# Changes to a minibinder for Rpo11

The target was DNA-directed RNA polymerase subunit Rpo11 from Nanoarchaeum equitans.

Target sequence: MITIPTEVKILEETDNLIKVQFKGETHTLFNALKEIAYTINGVKKAAYFIEHPLKDNNYFIIETDGSIKARDALIQALKKLKEELLNFKDWYYSNL

Starting binder sequence: MMSKLERKILKRFLSIFKQAVRIAILMKKNGIPEDEEFELIEKLLNEAYKALENEDEEKFLKKLKKI

The two are predicted to dock like this:
Amino acid sequence: MITIPTEVKILEETDNLIKVQFKGETHTLFNALKEIAYTINGVKKAAYFIEHPLKDNNYFIIETDGSIKARDALIQALKKLKEELLNFKDWYYSNL
Amino acid sequence: MMSKLERKILKRFLSIFKQAVRIAILMKKNGIPEDEEFELIEKLLNEAYKALENEDEEKFLKKLKKI
Repeated sequence: MITIPTEVKILEETDNLIKVQFKGETHTLFNALKEIAYTINGVKKAAYFIEHPLKDNNYFIIETDGSIKARDALIQALKKLKEELLNFKDWYYSNL
Repeated sequence: MMSKLERKILKRFLSIFKQAVRIAILMKKNGIPEDEEFELIEKLLNEAYKALENEDEEKFLKKLKKI
């Protein structure tokens, strides 16, 4: 059975900082989001923290430099991740 | 034929994709604007994943193509 995050909470948000909690196993997702976030102009910091496996106190944080809202940077990172996954799907079909 | 290694890699990839789509759905519910059909995509990903678990390569490919 796949463990899928069942909720997200915004723990902290300003114009240039967003900190979101993702419940569930998200370690691989956080790595991908972090790498993608650094490809977005205006992102100063992207990081994640996994406190304890049994507590689900995992969170992801983005800080921006003022040229883009942190919330918008997170949305863009999620959209870019979706696009990369769709590109992988298309590649798989081309290599059948 | 899909090898055991290929199935493992594809299941891992689909799991990541499902997690990303699920987060987008949850962010939409929390008031972050989003106009994509993530709920349909999540359903198709779940079906593709189950087809991989059942070693039903033909069903996997059909579901994956719809995404």

All structures and binding effects described here were computed, not measured.

## Design 1: R12D and L64F

Together, R12D and L64F were computed to be roughly neutral. They reversed a charge in binder helix 1 and added an aromatic ring to helix 3. Neither this design nor the starting binder could be placed reliably on the target, so the start remained the template for further changes.

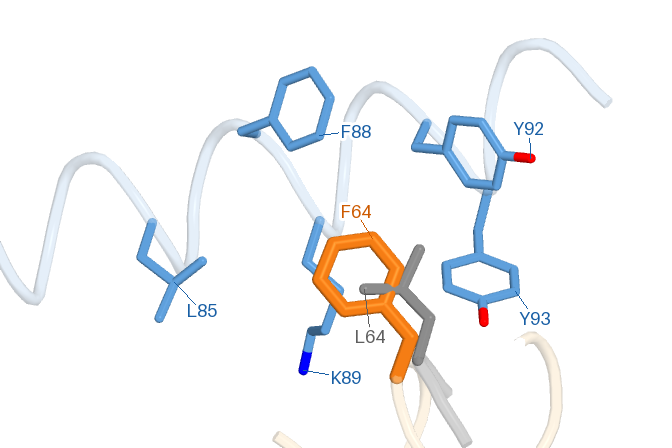
L64F near target L85, F88, K89, Y92 and Y93, with the old side chain gray, the new one orange and target residues blue. Here and below, any dashes link polar atoms that lie close in one sampled model; some don't hold up in repeat predictions, and the text doesn't count them.

## Design 2: L64V

L64V left the prediction as poor as before. Shortening this helix 3 side chain kept it hydrophobic but produced no dependable binding mode.

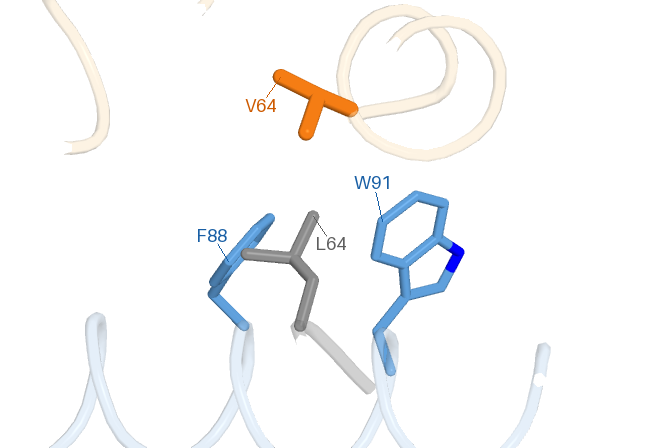
L64V near target F88 and W91, with the old binder overlaid on the new pose.

## Design 3: E36W, L64D and I67Y

The calculation was indifferent to E36W, L64D and I67Y. With new aromatics in helix 2 and at the C-terminus, and an acid in helix 3, the binder's placement stayed uncertain.

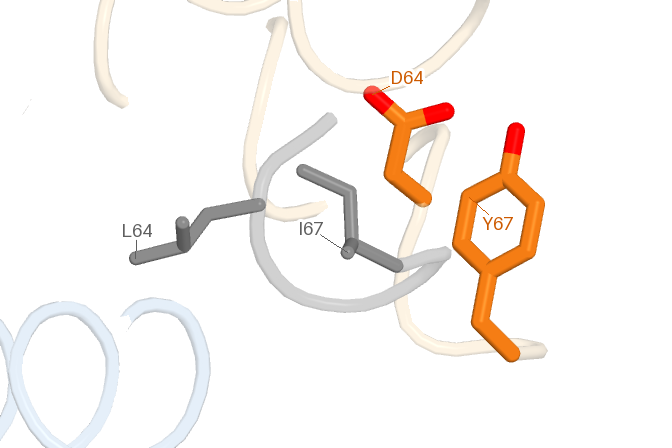
L64D and I67Y, with the old binder overlaid on the new pose and no target residue close enough to draw.

## Design 4: L10I and Y49R

L10I and Y49R brought no predicted benefit. Moving a side-chain branch in helix 1 and trading a ring for a positive charge in helix 2 left the interface undefined.

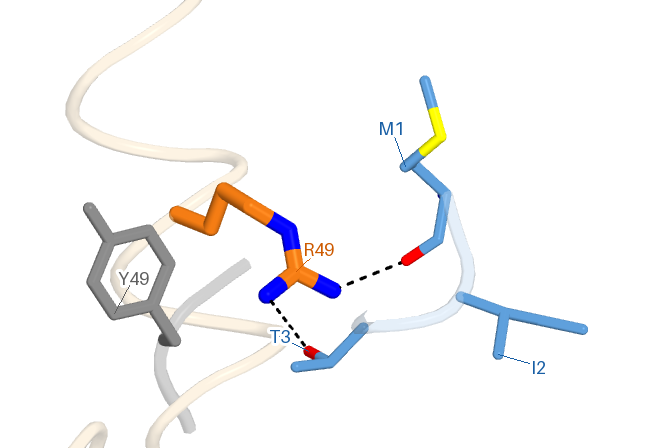
Y49R near target M1, I2 and T3.

## Design 5: L26G, N30W and L64V

With L26G, N30W and L64V, the computed result was just as poor. Helix 1 lost a side chain and gained a bulky one a turn later, but there were no trustworthy contacts to interpret.

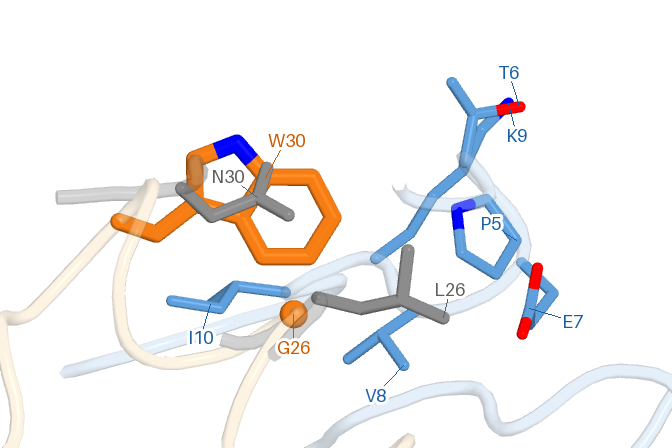
N30W and L26G beside the target stretch from P5 to I10.

## Design 6: I16H and N46W

I16H and N46W were predicted to make no difference. A more polar side chain in helix 1 and a large aromatic in helix 2 did not settle the binder's position.

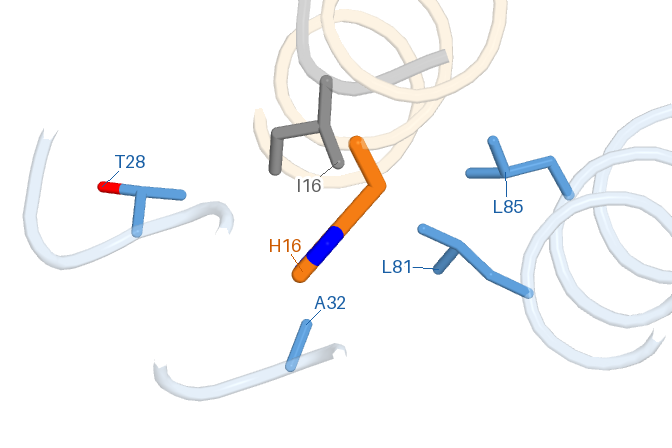
I16H near target T28, A32, L81 and L85.

## Design 7: L64Y

L64Y was neither favored nor disfavored by the calculation. Tyrosine here was not enough to define an interface, and the starting binder was still the template.

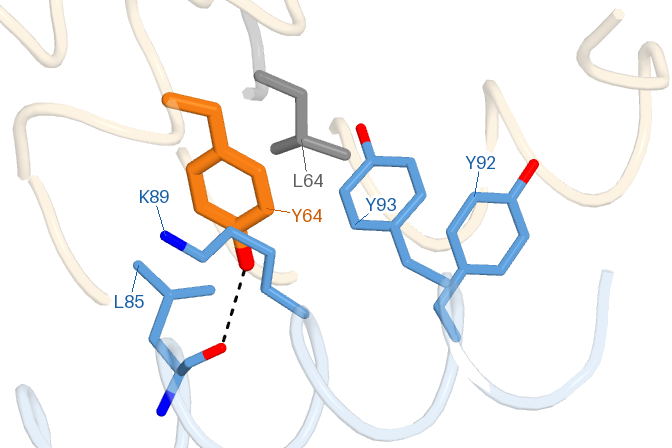
L64Y near target L85, K89, Y92 and Y93.

## Design 8: F17M, I23L and L64F

The combination of F17M, I23L and L64F was computed to be strongly favorable, and it became the template. The binder now had a well-defined position. On its helix 1, M17 packed against target L81 and L85, while L23 met target V8, F22 and L78. On helix 3, F64 lay against target F88, K89, Y92 and Y93.

Flexible methionine may have fitted between the target leucines better than a rigid ring. Leucine suits a helix better than beta-branched isoleucine, and phenylalanine plausibly matched the aromatic patch. No change was isolated, however, and L64F had not sufficed alongside R12D.

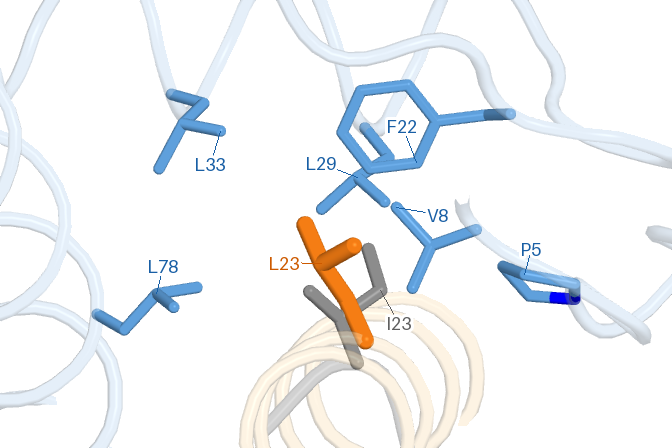
I23L among target P5, V8, F22, L29, L33 and L78.

## Design 9: Q19K, D35W and F64Y

Q19K, D35W and F64Y were predicted to be severely damaging as a set and were dropped. The binder could no longer be placed reliably. In the template, Q19 had rested on target P5 and L29, F64 had occupied the aromatic patch, and loop residue D35 had made no consistent contact. Putting a charge or a hydroxyl against largely nonpolar surfaces could have been costly, as could losing the aspartate.

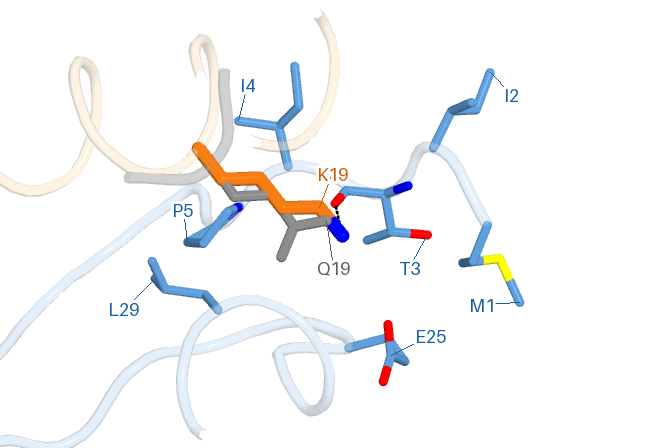
Q19K near target M1 through P5, E25 and L29.

## Design 10: L23I and L61K

The pair L23I and L61K was heavily disfavored by the calculation, so the template stood. The defined interface was lost, including binder L23's hydrophobic contacts and L61's packing on target Y92 and Y93 and backbone hydrogen bond with Y93. Restoring isoleucine may have spoiled the fit against target V8, F22 and L78, although this design alone could not exclude the lysine as the cause.

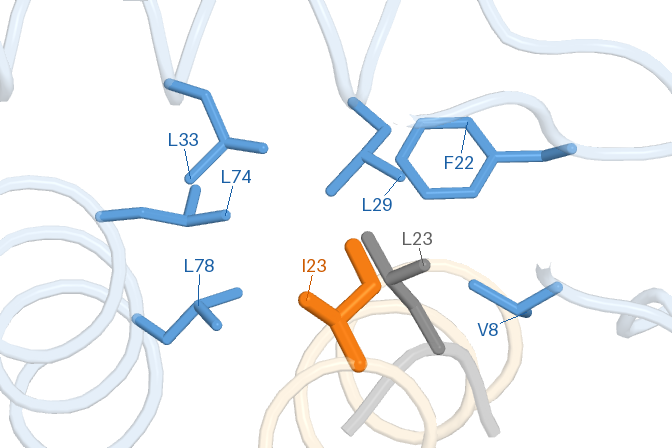
L23I among target V8, F22, L29, L33, L74 and L78.

## Design 11: E34M and F38Y

E34M and F38Y were predicted to be advantageous and entered the template. Binder loop residue E34 had lacked a stable partner, whereas M34 reached target I75 and L78. In helix 2, Y38 packed against target K82 just as phenylalanine had. The added hydrophobic coverage made methionine the likelier contributor, though it was not tested alone.

Elsewhere, binder Q19 gained target T3 and T26, and L23 exchanged target F22 for F30. Binder M17 and I41 lost contact with target L81 and K82, respectively.

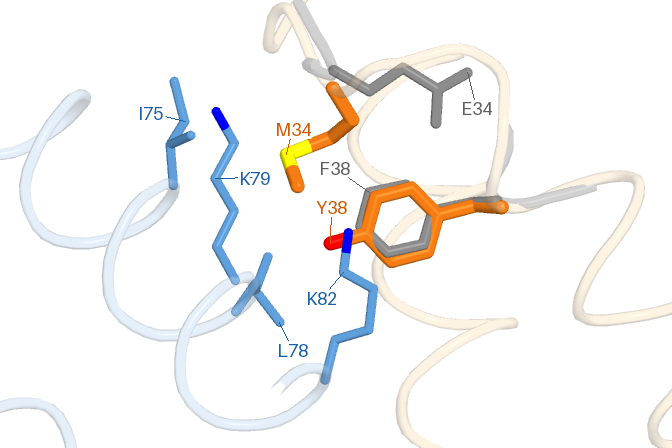
F38Y and E34M near target I75, L78, K79 and K82.

## Design 12: S15A, I32F and N54E

The calculation favored S15A, I32F and N54E, and all were carried forward. In the binder loop, F32 kept isoleucine's contacts with target I10, R71 and I75 and added I18, suggesting that the ring filled this patch more completely. Binder A15 touched target I2 as serine had, and position 54 had no lasting contact before or after. Both alanine and glutamate suit helices better than the residues they replaced, so they may also have helped.

Binder L23 regained target F22, and D35 gained a salt bridge with target K79. Binder M27 traded target V20 and L74 for V8, while N30 lost its hydrogen bond to the target V8 backbone.

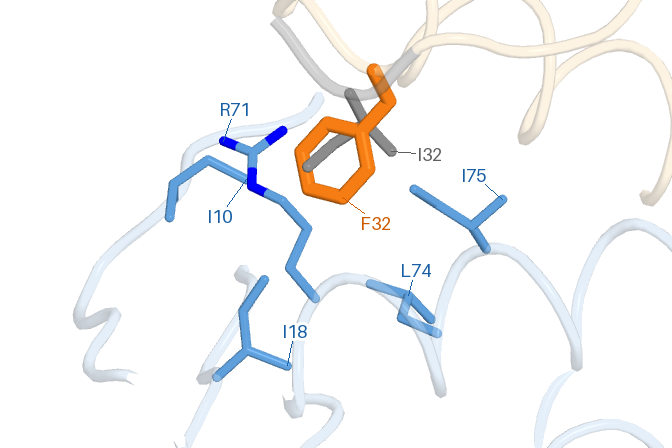
I32F among target I10, I18, R71, L74 and I75.

## Design 13: D35E

D35E was computed to be highly unfavorable and was not kept. Binder D35 had formed salt bridges with target K79 and K82, but with glutamate the whole binding mode became uncertain. Because the charge was unchanged, the extra methylene may have disturbed the salt-bridge geometry or the loop's shape at the start of helix 2.

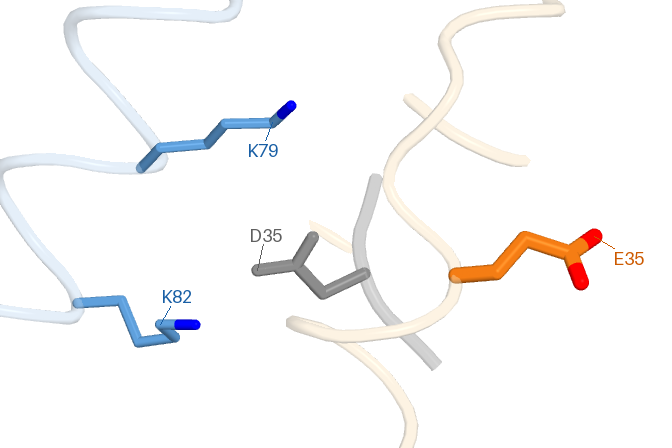
D35E near target K79 and K82.

## Design 14: M27L

M27L was predicted to be advantageous, giving a new template. This helix 1 position kept its contact with target V8 and exchanged target I10 for L74. Compact, branched leucine may have fitted better between the target's strand and helix, with less flexibility to lose on binding. The gain came even though binder Q19 lost target P5 and binder D35 lost its salt bridge to K79.

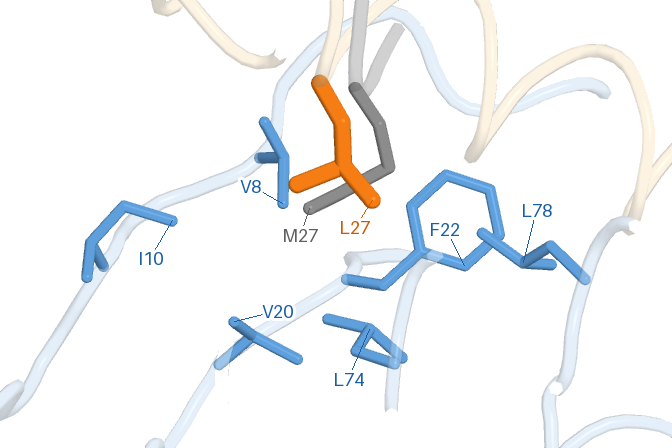
M27L among target V8, I10, V20, F22, L74 and L78.

## Design 15: R22H

R22H was predicted to be tolerated, without a gain that would replace the template. On helix 1, the shorter histidine kept arginine's packing against target F22 but lost P5. Binder R12 gained a hydrogen bond to target T28, while binder L26, M34 and E37 lost packing against target T6, L78 and K82, respectively. Arginine's length and charge thus appeared dispensable.

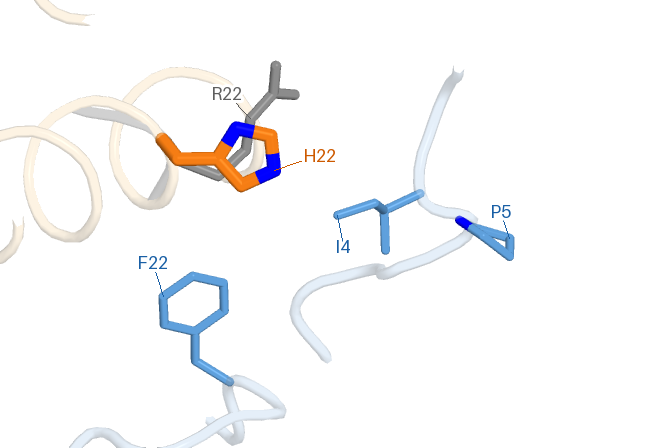
R22H near target I4, P5 and F22.

## Design 16: E42F, L45A and L61K

E42F, L45A and L61K were computed to be about neutral together and were not adopted. In binder helix 2, F42 reached target I4 where glutamate had no regular partner, while A45 gave up leucine's contact with target L85. In helix 3, K61 only grazed target Y93, with which L61 had made both packing and a backbone hydrogen bond.

Binder R12 gained target I2 and T28, and F13 gained target K89. Binder L10, M17 and F60 lost target F88, L81 and Y92, respectively. Gains and losses may have cancelled. That lysine was accommodated here pointed to L23I as the likelier problem in design 10, although the backgrounds differed.

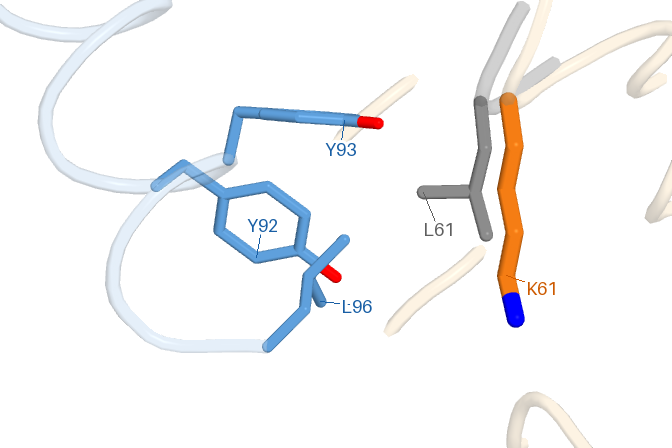
L61K near target Y92, Y93 and L96.

## The resulting binder and the target's preferences

Design 14 was the best overall, strongly favored over the start by the calculation and with a confidently predicted interface. It carried S15A, F17M, I23L, M27L, I32F, E34M, F38Y, N54E and L64F.

Final binder sequence: MMSKLERKILKRFLAIMKQAVRLAILLKKNGFPMDEEYELIEKLLNEAYKALEEEDEEKFLKKFKKI

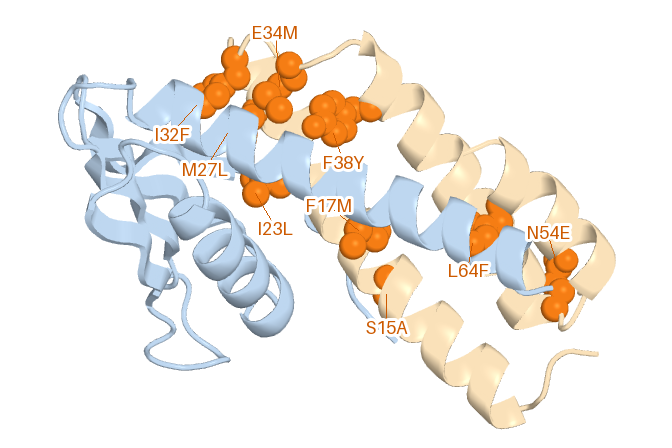
The final complex, with the target pale blue, the binder pale orange and side chains that differ from the start as orange spheres.

The predictions favored a broad hydrophobic face with well-matched shapes. On binder helix 1, that meant methionine at 17 against target L81 and L85, and leucines at 23 and 27 against the patch formed by target V8, F22, L74 and L78. In the loop, an aromatic at 32 and methionine at 34 covered the surface around target I75. On helix 3, F64 met target F88, Y92 and Y93, supported by binder F60 and L61. Of these changes, only M27L was shown to help on its own.

At the polar edge, the predictions favored the short aspartate at binder position 35, which joined binder E37 in pairing with target K82. Binder position 22 accepted histidine, and positions 42, 45 and 61 tolerated a joint change. The calculations argued against glutamate at 35 and, less certainly because the changes came in groups, against isoleucine at 23, lysine at 19, tryptophan at 35 and tyrosine at 64.